The target was a bacteriocin immunity protein from Lactiplantibacillus pentosus, possibly a single domain of it: MDADAETLEQLIETAYQELVDNQQSISYKNGLKRMIHELRNGKGTQFVMIDLYHNFRENDMVPVMLPTNNQKLYQYTWHMLLLLREKELKNRHLISQLAETPTIFDPYL

The starting binder was a nanobody: QVQLVETGGGLVQPGGSLRLSCTASGFTASNDIATWYRQAPGKQRELVAVIVDVGNSTNYTDSVRGRFTISRDNTKNMVYLQMNSLKPEDTAVYYCNVFPPNSWGQGTQVTVSS

Predicted complex (target, then binder):
């Protein structure tokens, strides 16, 4: 497992363990568990990061209101997607999957 | 409040090296994610490098990969960017960011010109 996959898995696990079970976060929390499974089954880290971003948005998570390790996961995902978006603009891969990911200006930061 | 100060910028010839430093002043417990951004005149700010304490992961924009190295010294609350094989297109103001608490510095000018 490469260093990025190990790092992402650790960030997701600590974010998952930080969350309490409640109605507001249960769908988001279940999403994190699914993404740990995806990583362990060999899904590419770039695709899991896209899934993570959608998990934040589809569950209406406001990053600055989340516990610290969940904010850290959001920040990491944000930075990695910026690097992926830059690469996609140069090489025109994954362009449709990136259309709904953030740009350099994140209104939630 | 945490304040960051970038140092180490300057004028350098192509092929040269610089080491940028980012120093936290005031109170901070840890720097879990640190990043360097740069902004050239007339261009949008771009991410250059990121380092995460968990897993000791580093990542770079493609244009600097293999030439720049981000590192940190937690005992000194320092984040570094070692820049080797500098090119004119590396000319920019370089900014450090750390999270928590999501603080920025004022930037340091790097100019690569013959």
């Amino acid at each position: 497992m490469d260093a990025d996959a190990e790092t992402l898995e650790q960030l997701i696990e600590t974010a998952y363990q930080e969350l309490v079970d409640n109605q507001q976060s249960i769908s988001y929390k279940n999403g994190l568990k699914r993404m740990i499974h995806e990583l362990r089954n060999g899904k590419g880290t770039q695709f899991v990061m896209i899934d993570l971003y959608h998990n934040f948005r589809e569950n209406d998570m406001v990053p600055v209101m989340l516990p610290t390790n969940n904010q850290k996961l959001y920040q990491y995902t944000w930075h990695m997607l910026l690097l992926l978006r830059e690469k996609e603009l140069k090489n025109r891969h994954l362009i449709s999957q990136l259309a709904e990911t953030p740009t350099i200006f994140d209104p939630y930061l | 409040q945490v304040q960051l100060v970038e140092t180490g910028g300057g004028l350098v010839q192509p092929g040269g090296s610089l080491r940028l430093s980012c120093t936290a002043s005031g109170f901070t417990a840890s720097n879990d994610i640190a990043t360097w951004y740069r902004q050239a005149p007339g261009k949008q700010r771009e991410l250059v490098a990121v380092i995460v304490d968990v897993g000791n992961s580093t990542n770079y924009t493609d244009s600097v990969r293999g030439r720049f190295t981000i590192s940190r010294d937690n005992t000194k609350n320092m984040v570094y960017l070692q820049m080797n094989s500098l090119k004119p297109e590396d000319t920019a103001v370089y900014y450090c960011n750390v999270f928590p608490p999501n603080s920025w510095g004022q930037g340091t000018q790097v100019t690569v010109s013959s």

The site was a largely helical surface of the target. Binder CDR1 and CDR3 met the stretch from target Q71 to H79, CDR2 reached target D4, T7, Q10, L11, Y76 and M80, and the framework lay against target H79, L83 and I104. Numbering was sequential along each chain, following no antibody scheme, and all swaps were in the binder. Every structure and outcome was a computed prediction, untested by experiment.

## Step 1: D32->N and F99->L

In CDR1, D32 formed a salt bridge with target K72; in CDR3, F99 lay against target Q71, K72 and Q75. With D32->N and F99->L, predicted binding improved, and the variant became the running best. N32 only grazed K72, while L99 kept Q71 and Q75. Binder P100 gained target T68 and binder V52 gained target L11, although binder N59 lost its hydrogen bond to target D4. The interface may have resettled favorably, but neither swap could be credited alone.

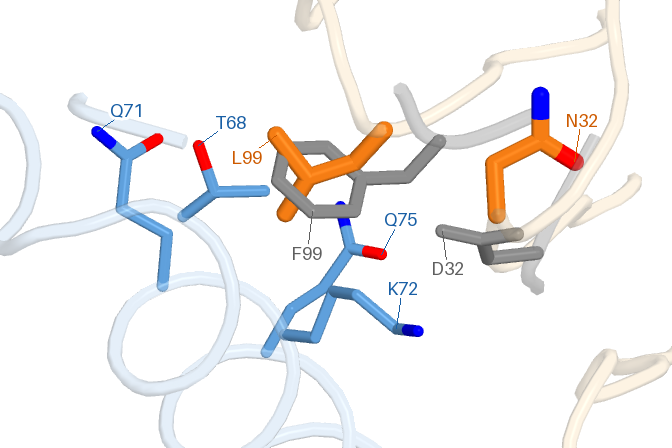
F99->L and D32->N beside target T68, Q71, K72 and Q75, with old side chains gray, new ones orange and target residues blue. Each close-up shows one of several predicted models, with close polar atoms joined by dashes; the text counts only contacts that most of the models share.

## Step 2: G55->F and L99->F

G55 in CDR2 skimmed target T7 and Q10, and L99 rested on target Q71 and Q75. With G55->F and L99->F in place, the binder was predicted to underperform the running best by far, and could not be placed reliably. Since the starting design had accommodated F99, the bulky replacement for a flexible glycine was the likelier cause.

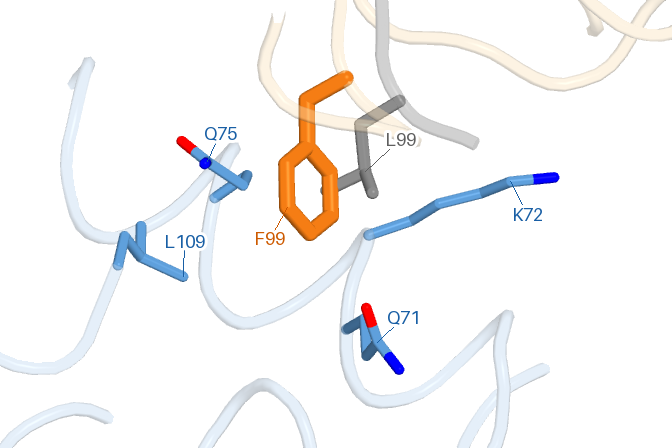
L99->F with target Q71, K72, Q75 and L109.

## Step 3: S57->E and L99->Y

S57->E altered a CDR2 contact with target T7, and L99->Y the contact with target Q71 and Q75. Predicted binding trailed far behind that of the running best, with no dependable pose. Glutamate near the acidic target D4 might have been repelled, though the tyrosine could equally have contributed.

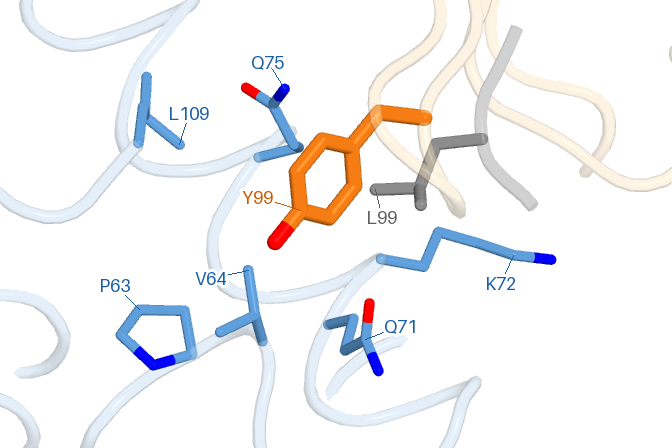
L99->Y with target Q71, K72, Q75 and their neighbors.

## Step 4: V50->W and L99->S

V50 in CDR2 sat against target H79 and M80, and L99 against target Q71 and Q75. Under V50->W and L99->S, modelled binding suffered and the pose became uncertain. Tryptophan may have crowded the helix, or serine may have offered too little nonpolar surface.

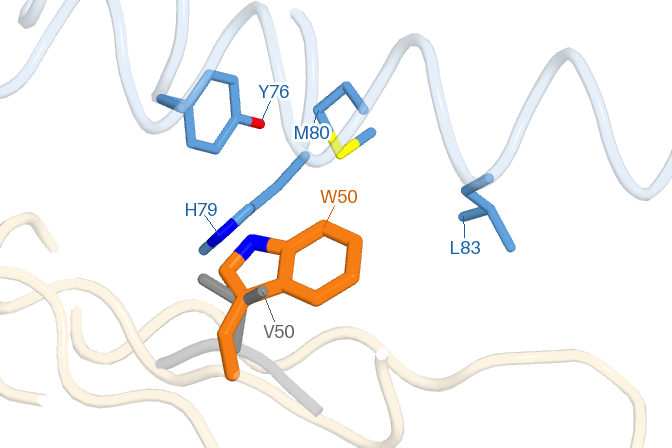
V50->W with target Y76, H79, M80 and L83.

## Step 5: P100->Q

P100 in CDR3 contacted target T68 and K72. With P100->Q in place, the model had the binder underperform the running best. The glutamine merely brushed target Q75, which binder I33 now also reached. In this background, the proline's contacts were apparently lost without adequate compensation.

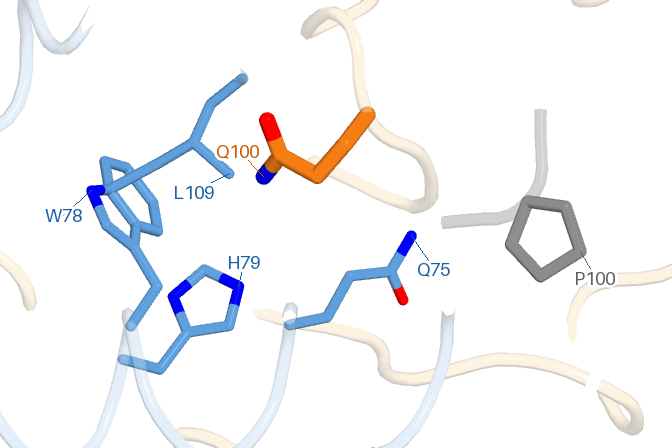
P100->Q with target Q75, W78, H79 and L109, the old binder laid onto the new pose.

## Step 6: N59->R and N102->I

N59 in CDR2 leaned on target M80, while N102 in CDR3 hardly reached target Y108 and L109. Computed binding by the N59->R, N102->I variant fell far short of the running best, and no trustworthy complex emerged. A long, charged arginine may have fitted poorly beside methionine, but its effect was not isolated.

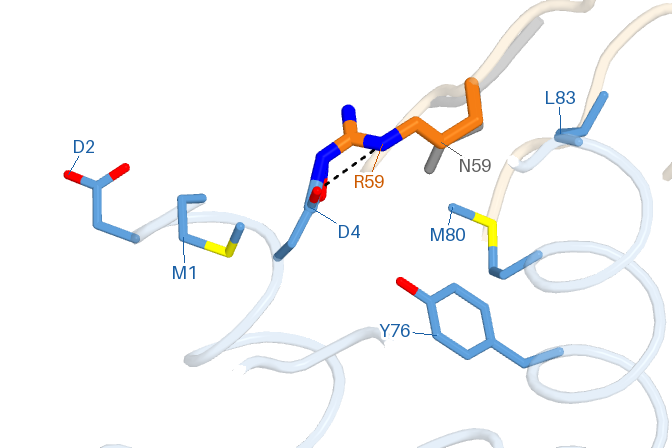
N59->R with target D4, Y76, M80 and L83.

## Step 7: I33->L and L99->F

I33 in CDR1 touched target K72 and Y76, and L99 touched target Q71 and Q75. With I33->L and L99->F, predicted binding was essentially unaffected, and the running best stood. L33 retained only Y76, while F99 added K72. Binder P100 lost target K72 and binder Y37 lost target F105, so gains and losses perhaps cancelled.

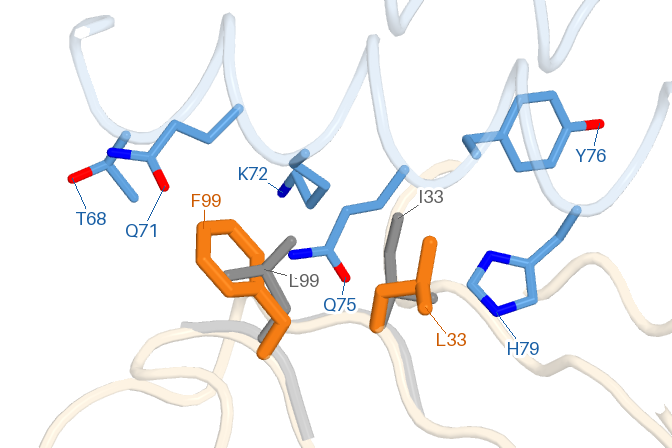
L99->F and I33->L with target Q71, K72, Q75 and Y76.

## Step 8: V52->I and L99->F

V52 in CDR2 nestled against target L11 and Y76, and L99 still met target Q71 and Q75. With V52->I and L99->F in place, the binder was expected to do far worse than the running best, and its placement was unreliable. As F99 had just been tolerated, suspicion fell on position 52, where a close nonpolar fit might not admit another methyl group.

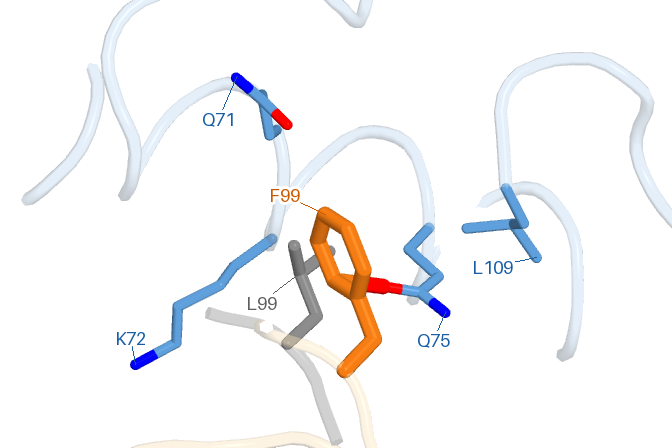
L99->F with target Q71, K72, Q75 and L109.

## Step 9: P100->E

P100->E replaced the proline lying against target T68 and K72. The variant's predicted binding trailed that of the running best, and its pose was in doubt. Glutamate might have paired with the lysine, but any such attraction seemingly failed to offset losing the proline here.

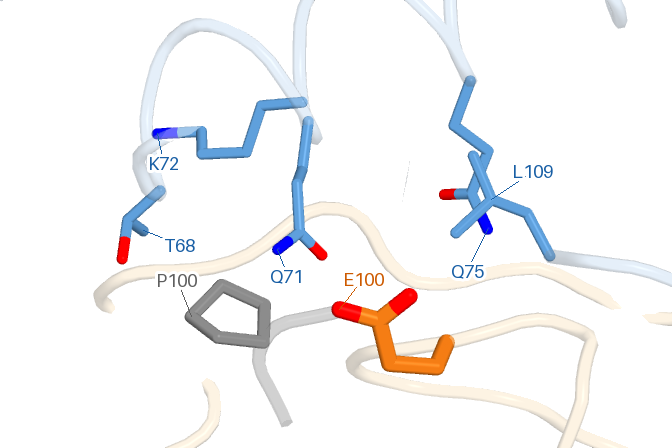
P100->E with target T68, Q71, K72 and Q75, the variant laid onto the earlier design's pose.

## Step 10: N31->D and V54->I

N31 in CDR1 grazed target K72, and V54 in CDR2 contacted target Q10. With N31->D and V54->I, modelled binding suffered severely, leaving no credible pose. The earlier contacts did not explain so large a loss from such modest changes.

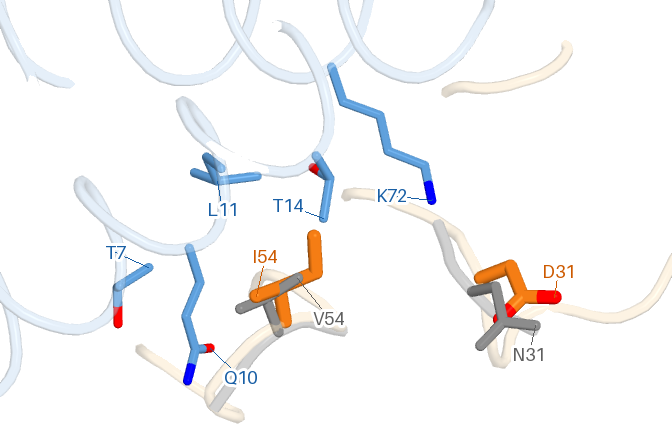
V54->I and N31->D with target T7, Q10, L11 and K72.

## Step 11: V52->W and N59->I

V52 bore on target L11 and Y76, and N59 on target M80. With V52->W and N59->I in place, the binder was predicted to lag far behind the running best and could not be positioned with confidence. This again suggested limited room at position 52, although the isoleucine may have shared the blame.

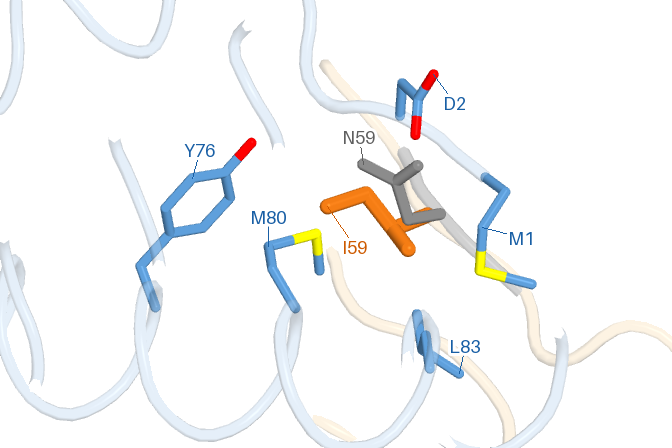
N59->I with target Y76, M80 and L83, the variant laid onto the earlier design's pose.

## Step 12: S57->N

S57 lay against target T7. Computed binding by the S57->N variant trailed that of the running best, with an uncertain pose. The loss belonged to this swap alone, but the contacts gave no clear reason why one small polar residue could not replace another.

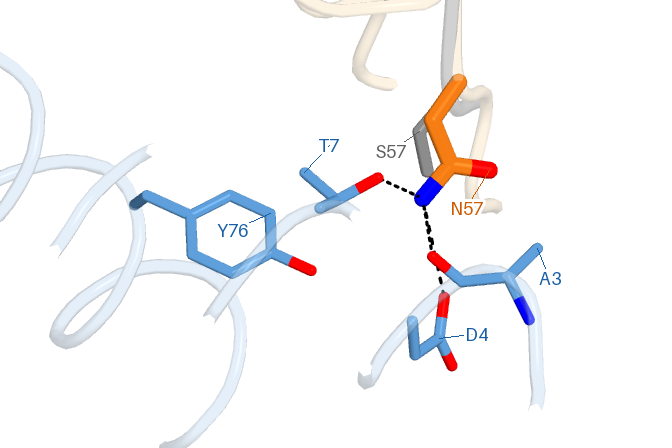
S57->N with target A3, D4, T7 and Y76.

## Step 13: I33->V and G55->N

I33 met target K72 and Y76, while G55 lay at the fringe of target T7 and Q10. After I33->V and G55->N, predicted binding dropped sharply, and no reliable complex was found. Valine may have been too short to reach the helix, or the loop may have needed glycine's backbone freedom, as step 2 also suggested.

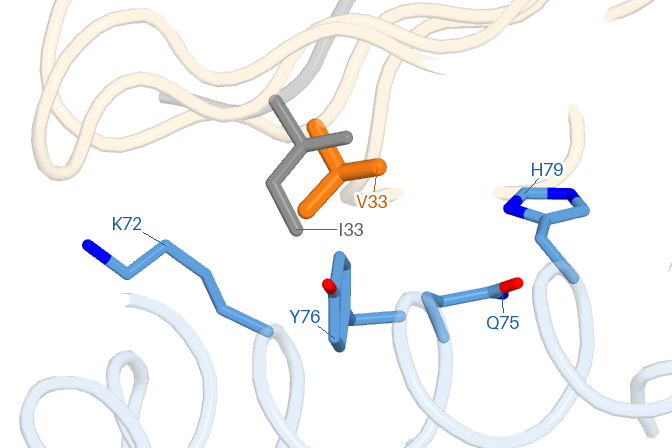
I33->V with target K72, Q75, Y76 and H79.

## Step 14: I33->L and P100->Q

I33 rested on target K72 and Y76, and P100 on target T68 and K72. With I33->L and P100->Q in place, the binder was predicted to outbind the running best, and succeeded it. L33 contacted target Q75 and Y76, while Q100 held no stable contact. In the binder framework, Y37 exchanged target F105 for I104, Q44 picked up F105, and L47 gained target L82. Only I33->L separated this variant from that of step 5, so leucine helped alongside Q100, perhaps because its different branching let the framework seat more fully.

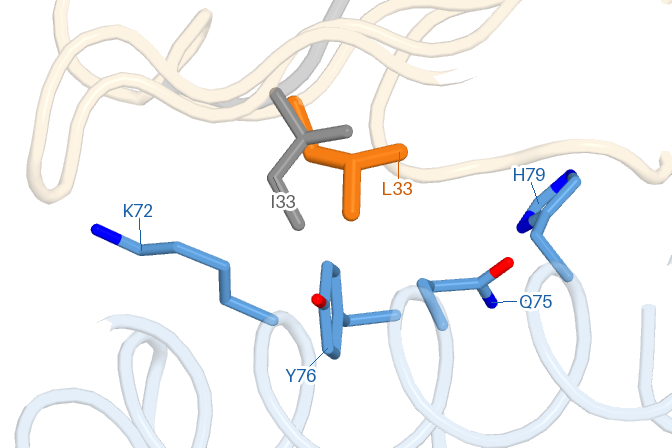
I33->L with target K72, Q75, Y76 and H79.

## Step 15: P101->A

P101 in CDR3 pressed against target Q75 and L109. Predicted binding by the P101->A variant far surpassed that of the running best, and the swap was carried forward. Alanine made no lasting target contact, but binder Q100 now formed a hydrogen bond with target T68. Removing the rigid proline probably freed the loop to orient its neighbor.

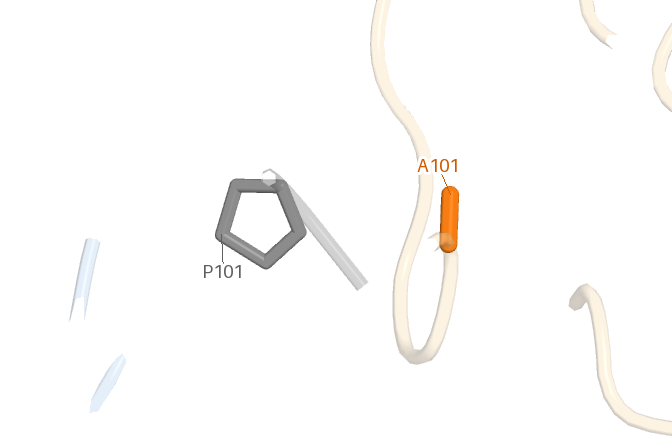
P101->A, the old binder laid onto the new pose, with no target residue close enough to draw.

## Step 16: S57->R and N59->S

S57 contacted target T7, and N59 target M80. With S57->R and N59->S, modelled binding suffered, so neither was kept. R57 retained T7 and formed a salt bridge with target D4, and S59 still touched M80. These contacts did not explain the decline, though an exposed salt bridge often repays little of the cost of desolvating its charges.

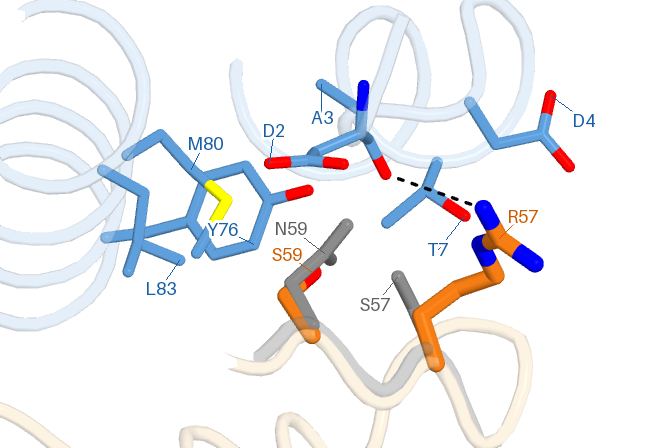
S57->R and N59->S with target D4, T7, Y76 and M80.

## Step 17: V52->T and D53->N

V52 by now lay against target K72 and Y76, and its CDR2 neighbor D53 formed a salt bridge with K72. With V52->T and D53->N in place, the binder was expected to underperform the running best greatly, and lacked a convincing pose. Both swaps roughly preserved shape, which pointed to chemistry: a hydroxyl in a nonpolar contact, a lost charge, or both.

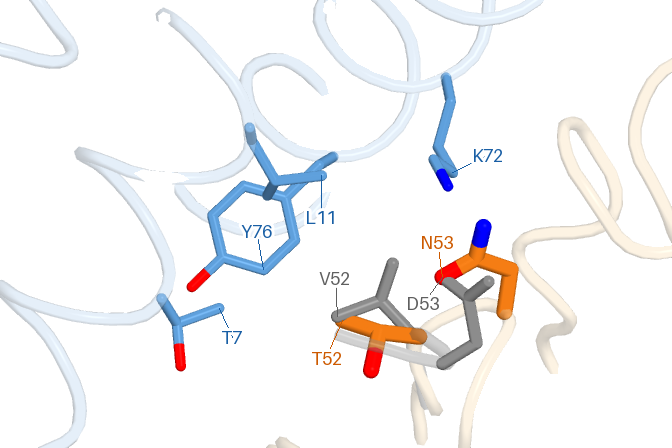
V52->T and D53->N with target T7, L11, K72 and Y76, the variant laid onto the earlier design's pose.

## Step 18: L33->I and T35->F

In CDR1, L33 spanned target K72, Q75 and Y76, and T35 touched target H79. Computed binding by the L33->I, T35->F variant trailed far behind that of the running best, with no secure placement. Earlier designs had docked with I33, so crowding of H79 by phenylalanine seemed the likelier cause.

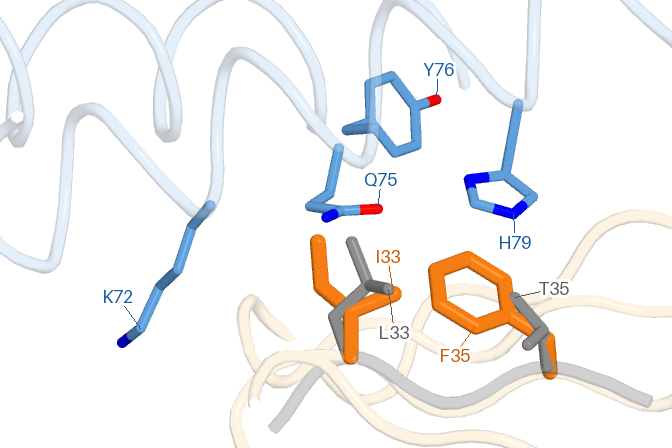
L33->I and T35->F with target K72, Q75, Y76 and H79.

## The resulting design

The best design overall came from step 15 and carried D32->N, I33->L, F99->L, P100->Q and P101->A. It was predicted to bind far better than the start, through a confidently modelled interface.

Its sequence was: QVQLVETGGGLVQPGGSLRLSCTASGFTASNNLATWYRQAPGKQRELVAVIVDVGNSTNYTDSVRGRFTISRDNTKNMVYLQMNSLKPEDTAVYYCNVLQANSWGQGTQVTVSS

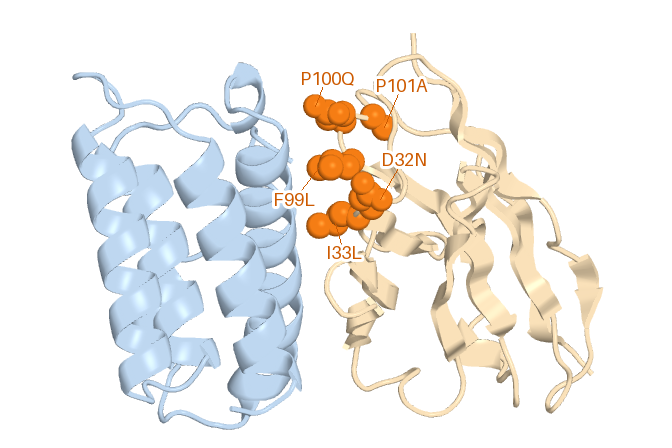
The whole final complex, with the target pale blue, the binder pale orange and side chains differing from the start as orange spheres.

The predictions favored modestly sized, mostly nonpolar side chains along the target helix from Q71 to L83. Binder L33, V52 and L99 covered the stretch from target Q71 to Y76, while binder T35, V50 and a hydrogen-bonding Y37 surrounded target H79. Binder L47 extended this surface to target L82 and L83, and binder V54 covered target T7, Q10 and L11. Polar anchors came from binder D53, paired with target K72, and binder Q100, which bonded to target T68 once alanine replaced the adjacent proline.

The predictions also favored keeping binder V52, G55, S57 and N59, and avoiding aromatic bulk at binder positions 35, 50, 52 and 55, although most of this evidence came from paired swaps with uncertain poses. Adding charge at binder positions 31, 57, 59 or 100 never accompanied a predicted gain. What the modelled target rewarded was close fit along its helices and a CDR3 able to present a hydrogen-bonding side chain to T68.